# Reading the interface between a minibinder and cytochrome c

Our target is a cytochrome c from Alphaproteobacteria: MSYCTILPQLIAAALFLLGPSPAFAEELALPPGAETAGNALPGEIMLRAAPLMQAGRGDEATFWFYAGQLRWRSRLNGGPAQDPTGEPALFSSLFETLGPPINNWAFGDIPKLERTIDAVLLWDAHYPDPSLDPVVHERMRAGLRDLRDQIGREAGMIRAERASRGLENR

Our starting point is a minibinder of 67 residues: MTKEEKELRKELKKLKKRFPPILVWFFPGFDPDDDIDDSELAEKLFEIVPIFGLSKKDKEVVKKGMQ

The two are predicted to dock like this:
């Protein structure tokens, strides 16, 4: 009797984890809020990663870090020349704050990192930011695809280096 | 410029050409088309070694270039 009563609680917990209404973002395995993030400034998108890393949600943090970077790089390269102490410095500062902990997590599972980058590219295509220069933005998207591909080609060397340093390889 | 220095510069340029996506996405503002100083390039490559790794030979190239 006692062990049979545990099964309903596990089913309820699984249903709770699926409780958010079905949406295009859930079908693509995108993080919550992905369908409305296309209207946010790139820095706000990147900043979503900070509390997620603190909560141990590293894969979601990785998604927002790369999503915000993609949009911000397109914005900075597609707009008028900027004072290097202005918005470019803000991007660099946020990258330096978030990048090391997030990349240390993300590079611990190369297939997952590749899938996360793919999810960023799918998100970007489905929730476009029309303010971005389309030629510049496609160049940044191509650069992110090239990064994904190079991570995949170098996976053996990445894992070997992490192992030699006592870092996690999931 | 010595024979050794010319060879080191050649090897650093090979590494730069191999890693443009990594250098771009790990160093805000990096432009793969800029003439970057050899020692500055070596410093950037050294910073990514803990993440990406390099062969023993390429690690020595990077270390020599940083000097």
């Amino acid at each position: 009797m006692s062990y049979c009563t545990i099964l309903p609680q596990l089913i309820a917990a699984a249903l709770f984890l699926l409780g958010p209404s079905p949406a295009f973002a859930e079908e693509l395995a995108l993080p919550p809020g992905a369908e409305t993030a296309g209207n946010a400034l790139p820095g706000e998108i990147m900043l979503r990663a900070a509390p997620l890393m603190q909560a141990g949600r590293g894969d979601e943090a990785t998604f927002w870090f790369y999503a915000g970077q993609l949009r911000w790089r397109s914005r900075l390269n597609g707009g008028p020349a900027q004072d290097p102490t202005g918005e470019p410095a803000l991007f660099s500062s946020l990258f330096e704050t978030l990048g090391p902990p997030i990349n240390n997590w993300a590079f611990g599972d190369i297939p997952k990192l590749e899938r996360t980058i793919d999810a960023v590219l799918l998100w970007d295509a489905h929730y476009p930011d029309p303010s971005l220069d389309p030629v510049v933005h496609e160049r940044m998207r191509a650069g992110l695809r090239d990064l994904r591909d190079q991570i995949g080609r170098e996976a053996g060397m990445i894992r070997a280096e992490r192992a030699s340093r006592g870092l996690e390889n999931r | 410029m010595t024979k050794e220095e010319k060879e080191l510069r050649k090897e650093l340029k090979k590494l730069k050409k191999r890693f443009p996506p990594i250098l771009v996405w790990f160093f805000p503002g990096f432009d793969p088309d800029d003439d970057i100083d050899d020692s500055e390039l070596a410093e950037k490559l050294f910073e990514i070694v803990p993440i990406f790794g390099l062969s023993k030979k390429d690690k020595e190239v990077v270390k020599k270039g940083m000097q």

The site is built from target helices. From the binder's first helix, Trp25 nestles among the target's Tyr66, Gln69, Leu70, Arg73, Gly143, Leu144 and Leu147. From its second, Phe52 lies against the target's Phe107, Ile151, Glu154 and Ile158. Two salt bridges join binder Arg18 to target Glu154 and binder Lys59 to target Glu161.

All the structures and outcomes here are computed predictions, plausible but untested by experiment. Every mutation is in the binder, and each variant is built on and compared with the best design so far, which we call the template.

## The tryptophan pocket

Following Pro21Tyr, Trp25Phe and Ser55Trp, the binder is predicted to bind far more weakly. Phe25 keeps part of the pocket but no longer reaches the target's Tyr66 and Leu70. Tyr21 trades proline's contacts with target Asp146, Leu147 and Gln150 for Gly143, while Trp55 settles on target Met157. An underfilled pocket is a plausible cause, though we cannot separate the three mutations.

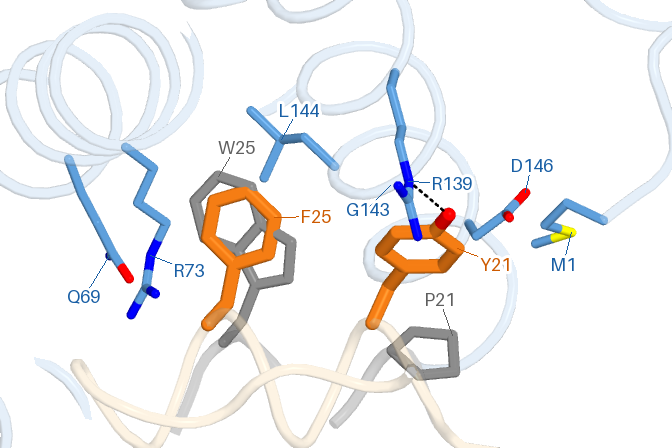
Trp25Phe and Pro21Tyr near target Gln69, Arg73 and Gly143, with old side chains gray, new ones orange and target residues blue. These views use one predicted model apiece and draw its polar contacts as dashes; a bond that most other predictions lack is treated as absent in the text.

If Ile22Ala, Trp25Tyr and Lys59Gln go ahead, the template is expected to remain the better binder. Tyr25 hydrogen-bonds to the backbone of target Met140, but it too misses Tyr66 and Leu70. Ala22 only grazes the target, and Gln59 gives up the salt bridge, so several losses may contribute.

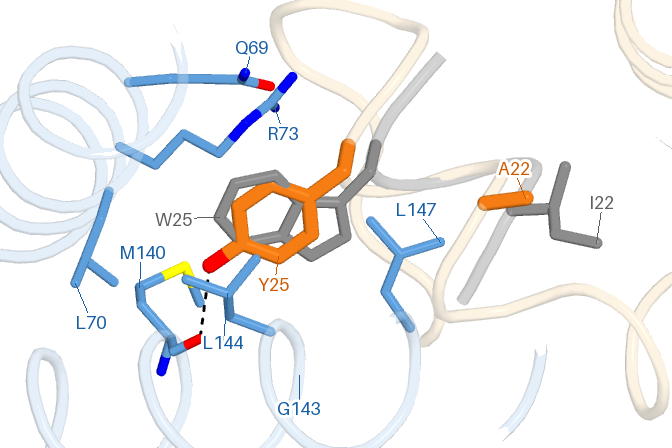
Trp25Tyr and Ile22Ala beside target Leu70, Arg73, Met140 and Leu147.

Relative to the template, Trp25Glu with Ile51Phe seems, in the model, to strongly disfavor complex formation. No reliable pose emerges, so we have no new contacts to read. Ile51 normally rests on target Phe107, but the likelier culprit is a charge replacing tryptophan in a largely hydrophobic pocket.

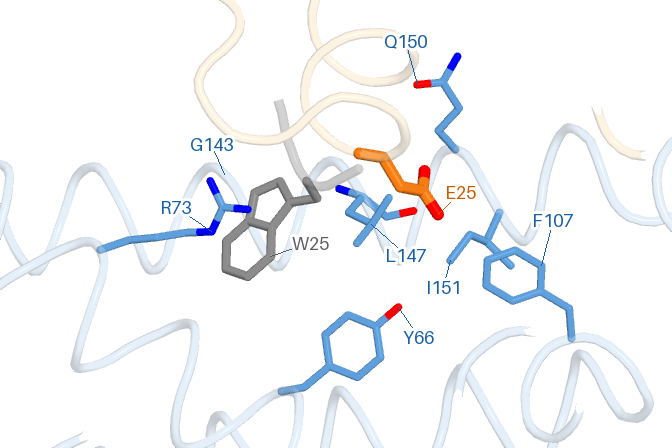
Trp25Glu, laid onto the template's pose, among target Tyr66, Arg73 and Leu147.

## The polar rim

Compared with the template, the variant carrying Gly53Lys and Lys59Ala shows a large loss of predicted affinity. Again the model cannot place the binder with confidence. Alanine cannot keep the salt bridge to target Glu161, and lysine may crowd a loop where glycine just brushes the target's Met157 and Glu161.

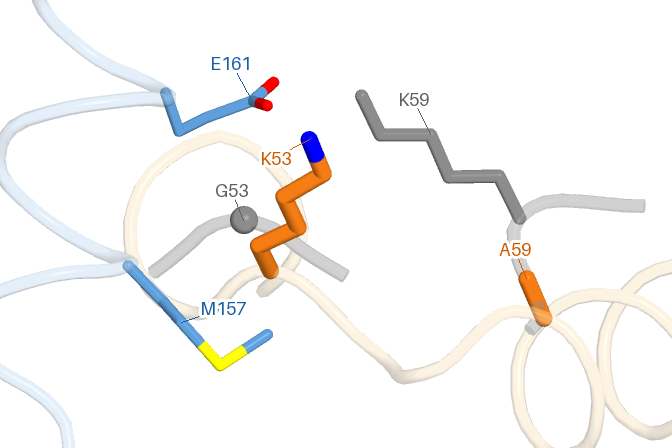
Gly53Lys and Lys59Ala with target Met157 and Glu161.

With Phe19His and Val24Ser, predicted binding suffers. His19 gains a hydrogen bond to target Gln150, which phenylalanine only skims, and Ser24 preserves the backbone hydrogen bond to target Arg73. However, binder Arg18 loses its salt bridge and binder Phe52 leaves target Phe107, which may outweigh the new bond.

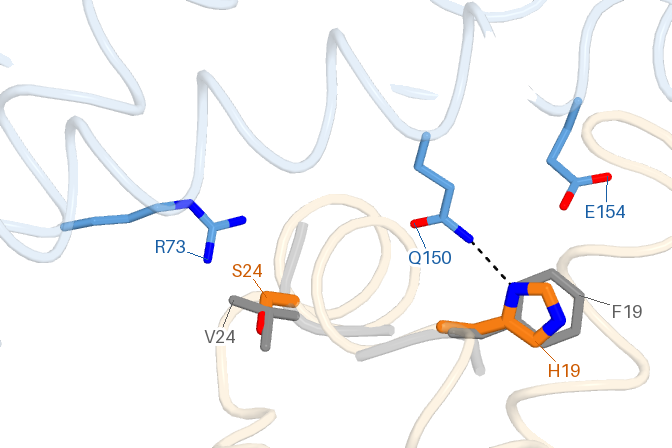
Phe19His and Val24Ser near target Arg73, Gln150 and Glu154.

Relative to the template, Val49Gly and Pro50Leu make a better predicted binder. Position 49 hardly meets the target either way, but where Pro50 simply leans on target Arg165, Leu50 forms a backbone hydrogen bond to it. Perhaps a less constrained backbone can meet the arginine more comfortably. Both mutations enter the template.

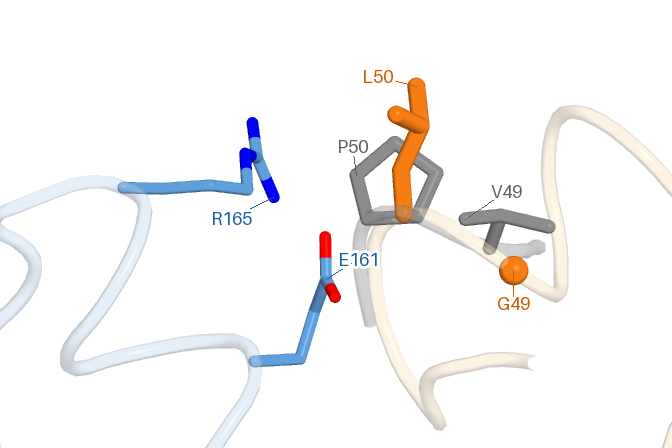
Pro50Leu and Val49Gly beside target Glu161 and Arg165.

## The phenylalanine patch

Following Ile22Asn and Phe26Tyr, the binder is expected to bind far more weakly. In the template, Ile22 rests on target Gln150, and Phe26 on target Asn103 and Phe107. The variant has no dependable pose, so we can only suspect that new polar groups are unwelcome where nonpolar side chains sit.

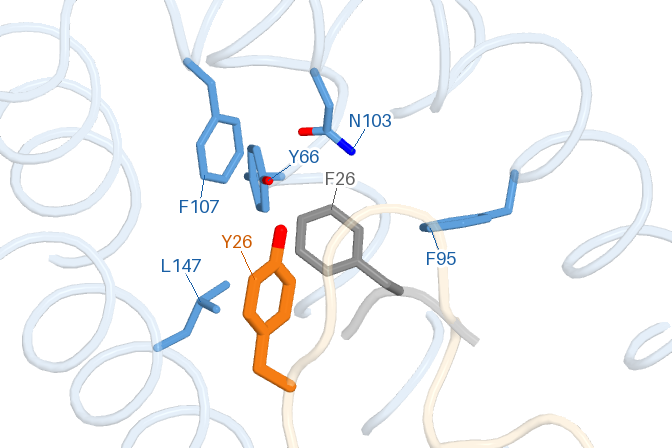
Phe26Tyr, laid onto the template's pose, near target Phe95, Asn103 and Phe107.

If we make Phe26Ile alone, the template is predicted to be much the better binder. Isoleucine still touches target Phe107 but loses Asn103, and binder Pro28 slips off target Phe91. This single change suggests that a hydrophobic side chain is not enough: the position seems to need the reach and flat face of the ring.

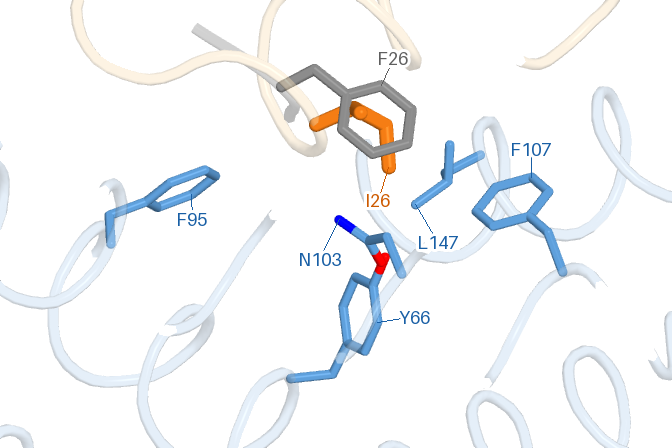
Phe26Ile among target Tyr66, Phe95, Asn103 and Phe107.

## The target surface from Gln150 to Arg165

Relative to the template, Lys59Asp is computed to disfavor complex formation strongly. The salt bridge to target Glu161 gives way to one with target Arg165, and binder Phe52 loses contact with target Ile151. Salt bridges need not be interchangeable: an acid here may repel Glu161 or disturb the packing nearby.

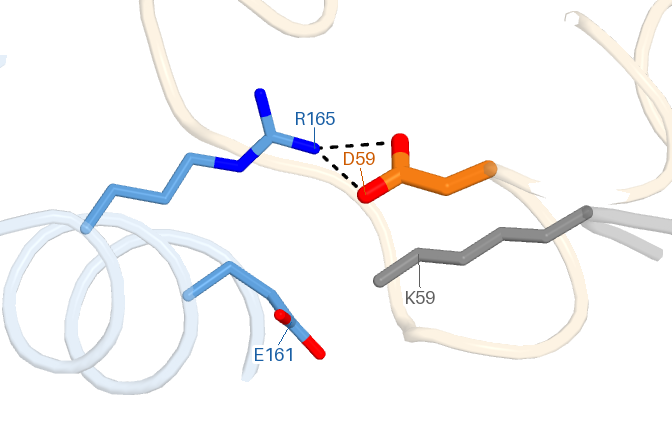
Lys59Asp with target Glu161 and Arg165.

In comparison to the template, the variant carrying only Ile22Ala shows a gain in predicted affinity. Isoleucine's packing against target Gln150 becomes a backbone hydrogen bond, and binder Phe52 now reaches Gln150 too. The smaller side chain probably lets the glutamine come closer. We carry Ala22 forward, and its earlier appearance beside Trp25Tyr and Lys59Gln reminds us that a losing variant can contain a useful mutation.

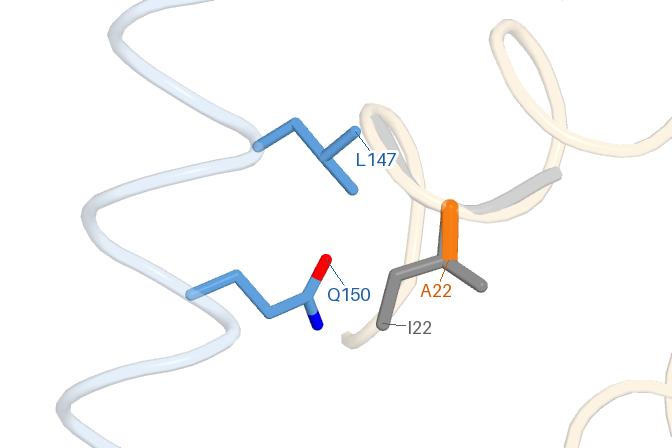
Ile22Ala beside target Leu147 and Gln150.

With Phe19Met and Gly53Ser, modelled binding suffers badly. Met19 loses phenylalanine's light touch on target Gln150, while Ser53 presses on target Met157, which glycine only brushes. The pose shifts, and binder Arg18 loses its bonds to target Gln150 and Glu154. Both replacements of Gly53 fare poorly, suggesting that the loop needs glycine, although neither is tested alone.

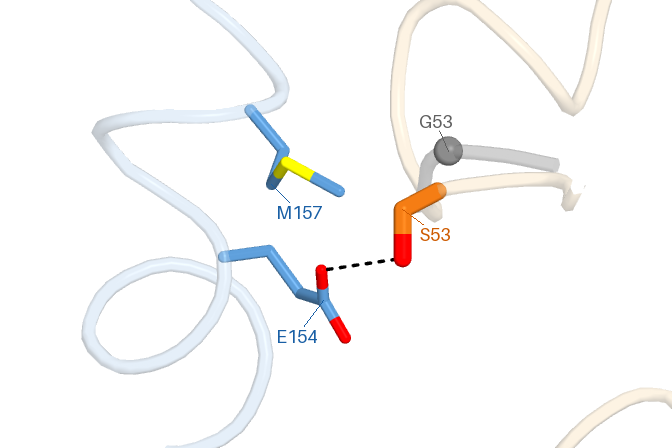
Gly53Ser near target Glu154 and Met157, with the old binder laid onto the new pose.

## The aromatic contacts and their neighbors

Relative to the template, Val24Tyr makes a far poorer predicted binder. The backbone hydrogen bond to target Arg73 disappears, and Tyr24 finds no lasting contact. The binder moves, taking its Pro21 away from target Asp146 and Leu147. A rigid, bulky ring may not fit here in the original pose.

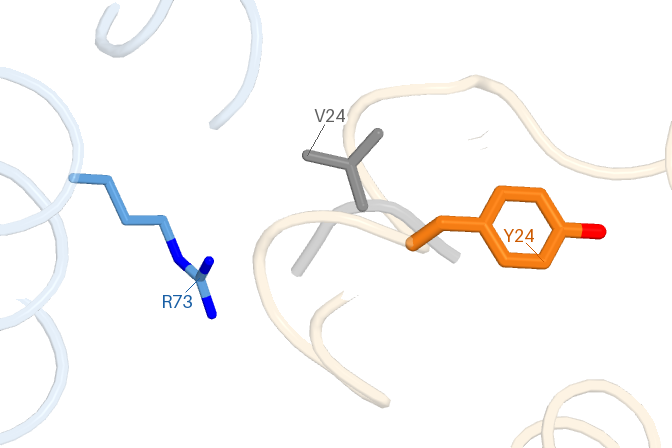
Val24Tyr beside target Arg73.

Following Arg18Tyr, Ala22Ile and Phe52Ile, the binder is predicted to bind more weakly. Ile52 holds on to target Ile158 but loses Phe107, Gln150, Ile151 and Glu154. Tyr18 replaces the salt bridge to target Glu154 with a hydrogen bond and packing, and Ile22 undoes a favorable change. The shrunken footprint at position 52 is striking, but any of the three may contribute.

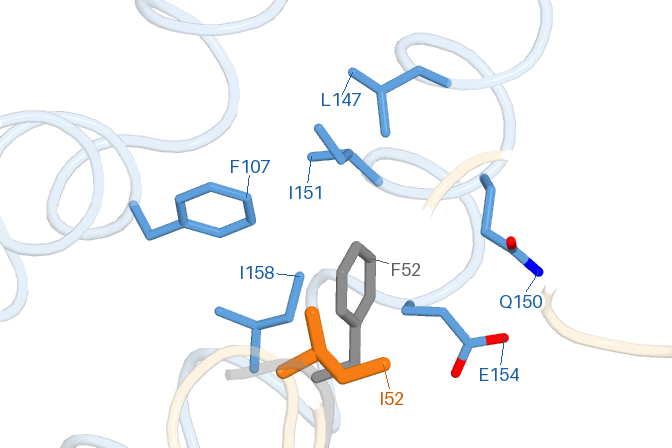
Phe52Ile among target Phe107, Gln150, Ile151, Glu154 and Ile158.

If Val24Arg, Leu50Lys and Ile51Met go ahead, the template is roughly matched in predicted binding. Arg24 keeps the backbone hydrogen bond to target Arg73, so size alone seems not to be tyrosine's problem. Lys50 lies against target Arg165 without leucine's hydrogen bond, and Met51 adds target Asn103 to its Phe107 contact. Gains and losses may cancel, and the template stays.

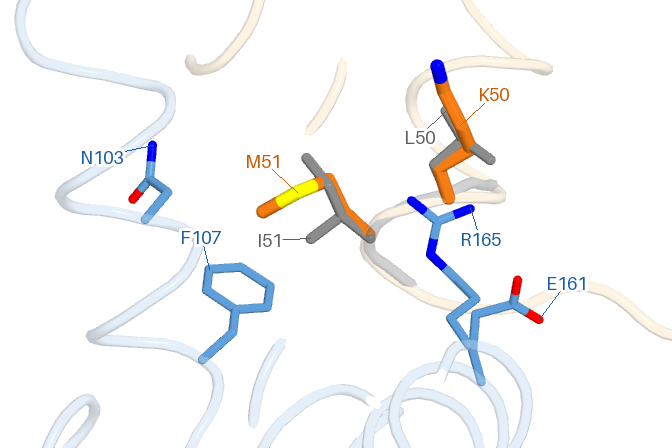
Ile51Met and Leu50Lys near target Asn103, Phe107, Glu161 and Arg165.

Relative to the template, Val24Lys, Leu50Lys and Ile51Asn seem to disfavor the modelled complex. The contacts do not explain this: the backbone hydrogen bonds to target Arg73 and Arg165 survive, Lys24 adds target Met140, and Asn51 still meets target Phe107. Possibly a polar amide suits that aromatic ring less well than isoleucine or methionine does.

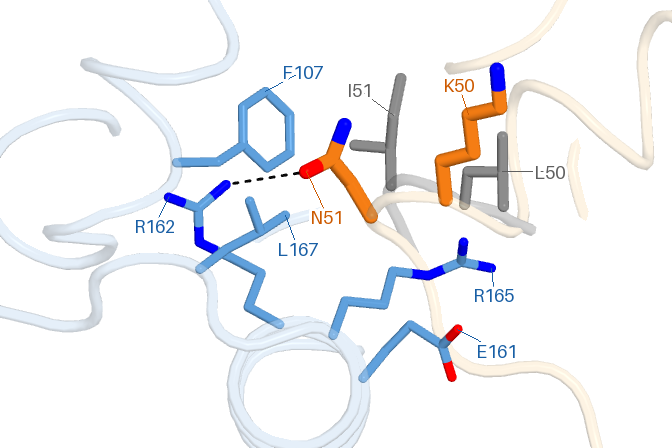
Ile51Asn and Leu50Lys near target Phe107, Glu161 and Arg165.

## The edges and loops

In comparison to the template, the variant carrying Thr2Ser, Pro20Ala and Leu50Lys shows a gain in computed affinity. Positions 2 and 20 stay clear of the target before and after. Lys50 keeps the packing on target Arg165 but drops the hydrogen bond, and binder Lys59 loses its salt bridge, so the contacts offer no explanation. Alanine might suit the first helix better than proline, but that is conjecture. All three mutations join the template.

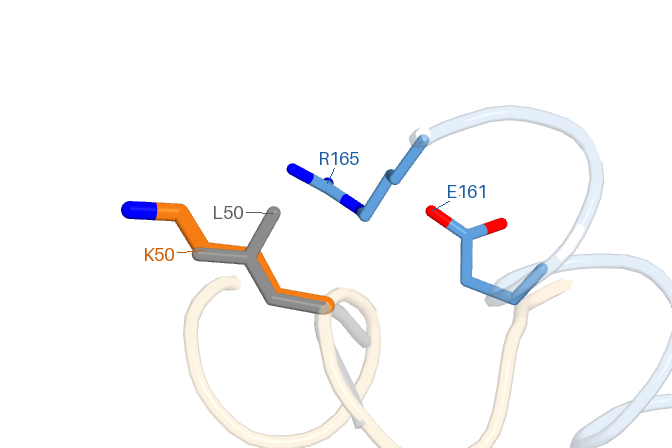
Leu50Lys beside target Glu161 and Arg165.

With Pro28Leu and Ser55Ile, predicted binding suffers greatly. Leu28 keeps target Phe91 but exchanges Phe95 for Leu76, and Ile55 loses serine's faint contact with target Met157. The pose shifts, and the binder's Pro21, Trp25 and Phe26 each lose some packing. Proline may be holding the loop in a shape that seats those residues, though the two mutations are not separated.

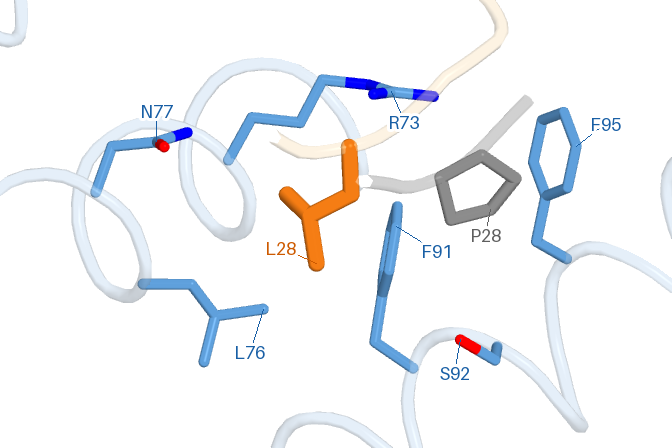
Pro28Leu among target Leu76, Phe91, Ser92 and Phe95.

## What this target wants

The best design overall carries Thr2Ser, Pro20Ala, Ile22Ala, Val49Gly and Pro50Lys. It is predicted to bind far better than the starting design, and its interface is modelled with confidence.

Here is its sequence: MSKEEKELRKELKKLKKRFAPALVWFFPGFDPDDDIDDSELAEKLFEIGKIFGLSKKDKEVVKKGMQ

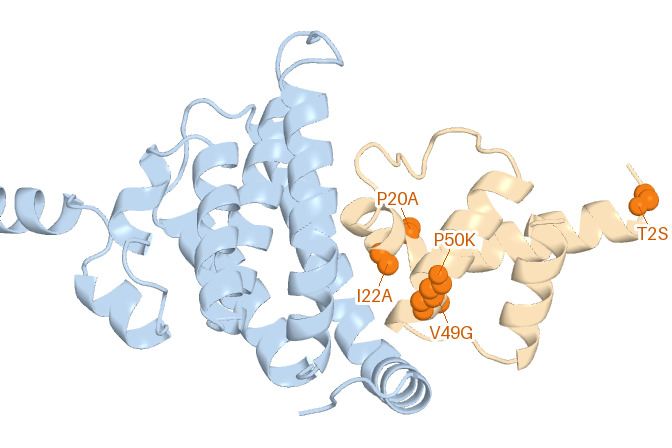
The final complex, with the target pale blue, the binder pale orange and side chains that differ from the start as orange spheres.

The predictions favor a binder with three aromatic anchors. Trp25 fills its pocket as far as the target's Tyr66 and Leu70, Phe26 covers target Asn103 and Phe107, and Phe52 spans the surface between target Phe107 and Ile158. Every variant that replaces one of them does worse, although only Phe26 is changed in isolation.

Around these anchors, they favor a small alanine at binder position 22, whose backbone can bond to target Gln150, and a nonpolar side chain at 51 against target Phe107. Binder position 24 needs to keep its backbone bond to target Arg73, as valine and arginine do. On less direct evidence, they also favor keeping the binder's Pro21, Pro28 and Gly53, with Arg18 paired to target Glu154. At binder position 50, the improved designs place leucine or lysine against target Arg165.

The predictions argue against an acid at binder position 59 and tyrosine at 24, and probably against charged or polar groups in the hydrophobic contacts. Above all, they favor keeping the anchors seated, since an extra contact at the rim seldom appears to repay lost packing at the center.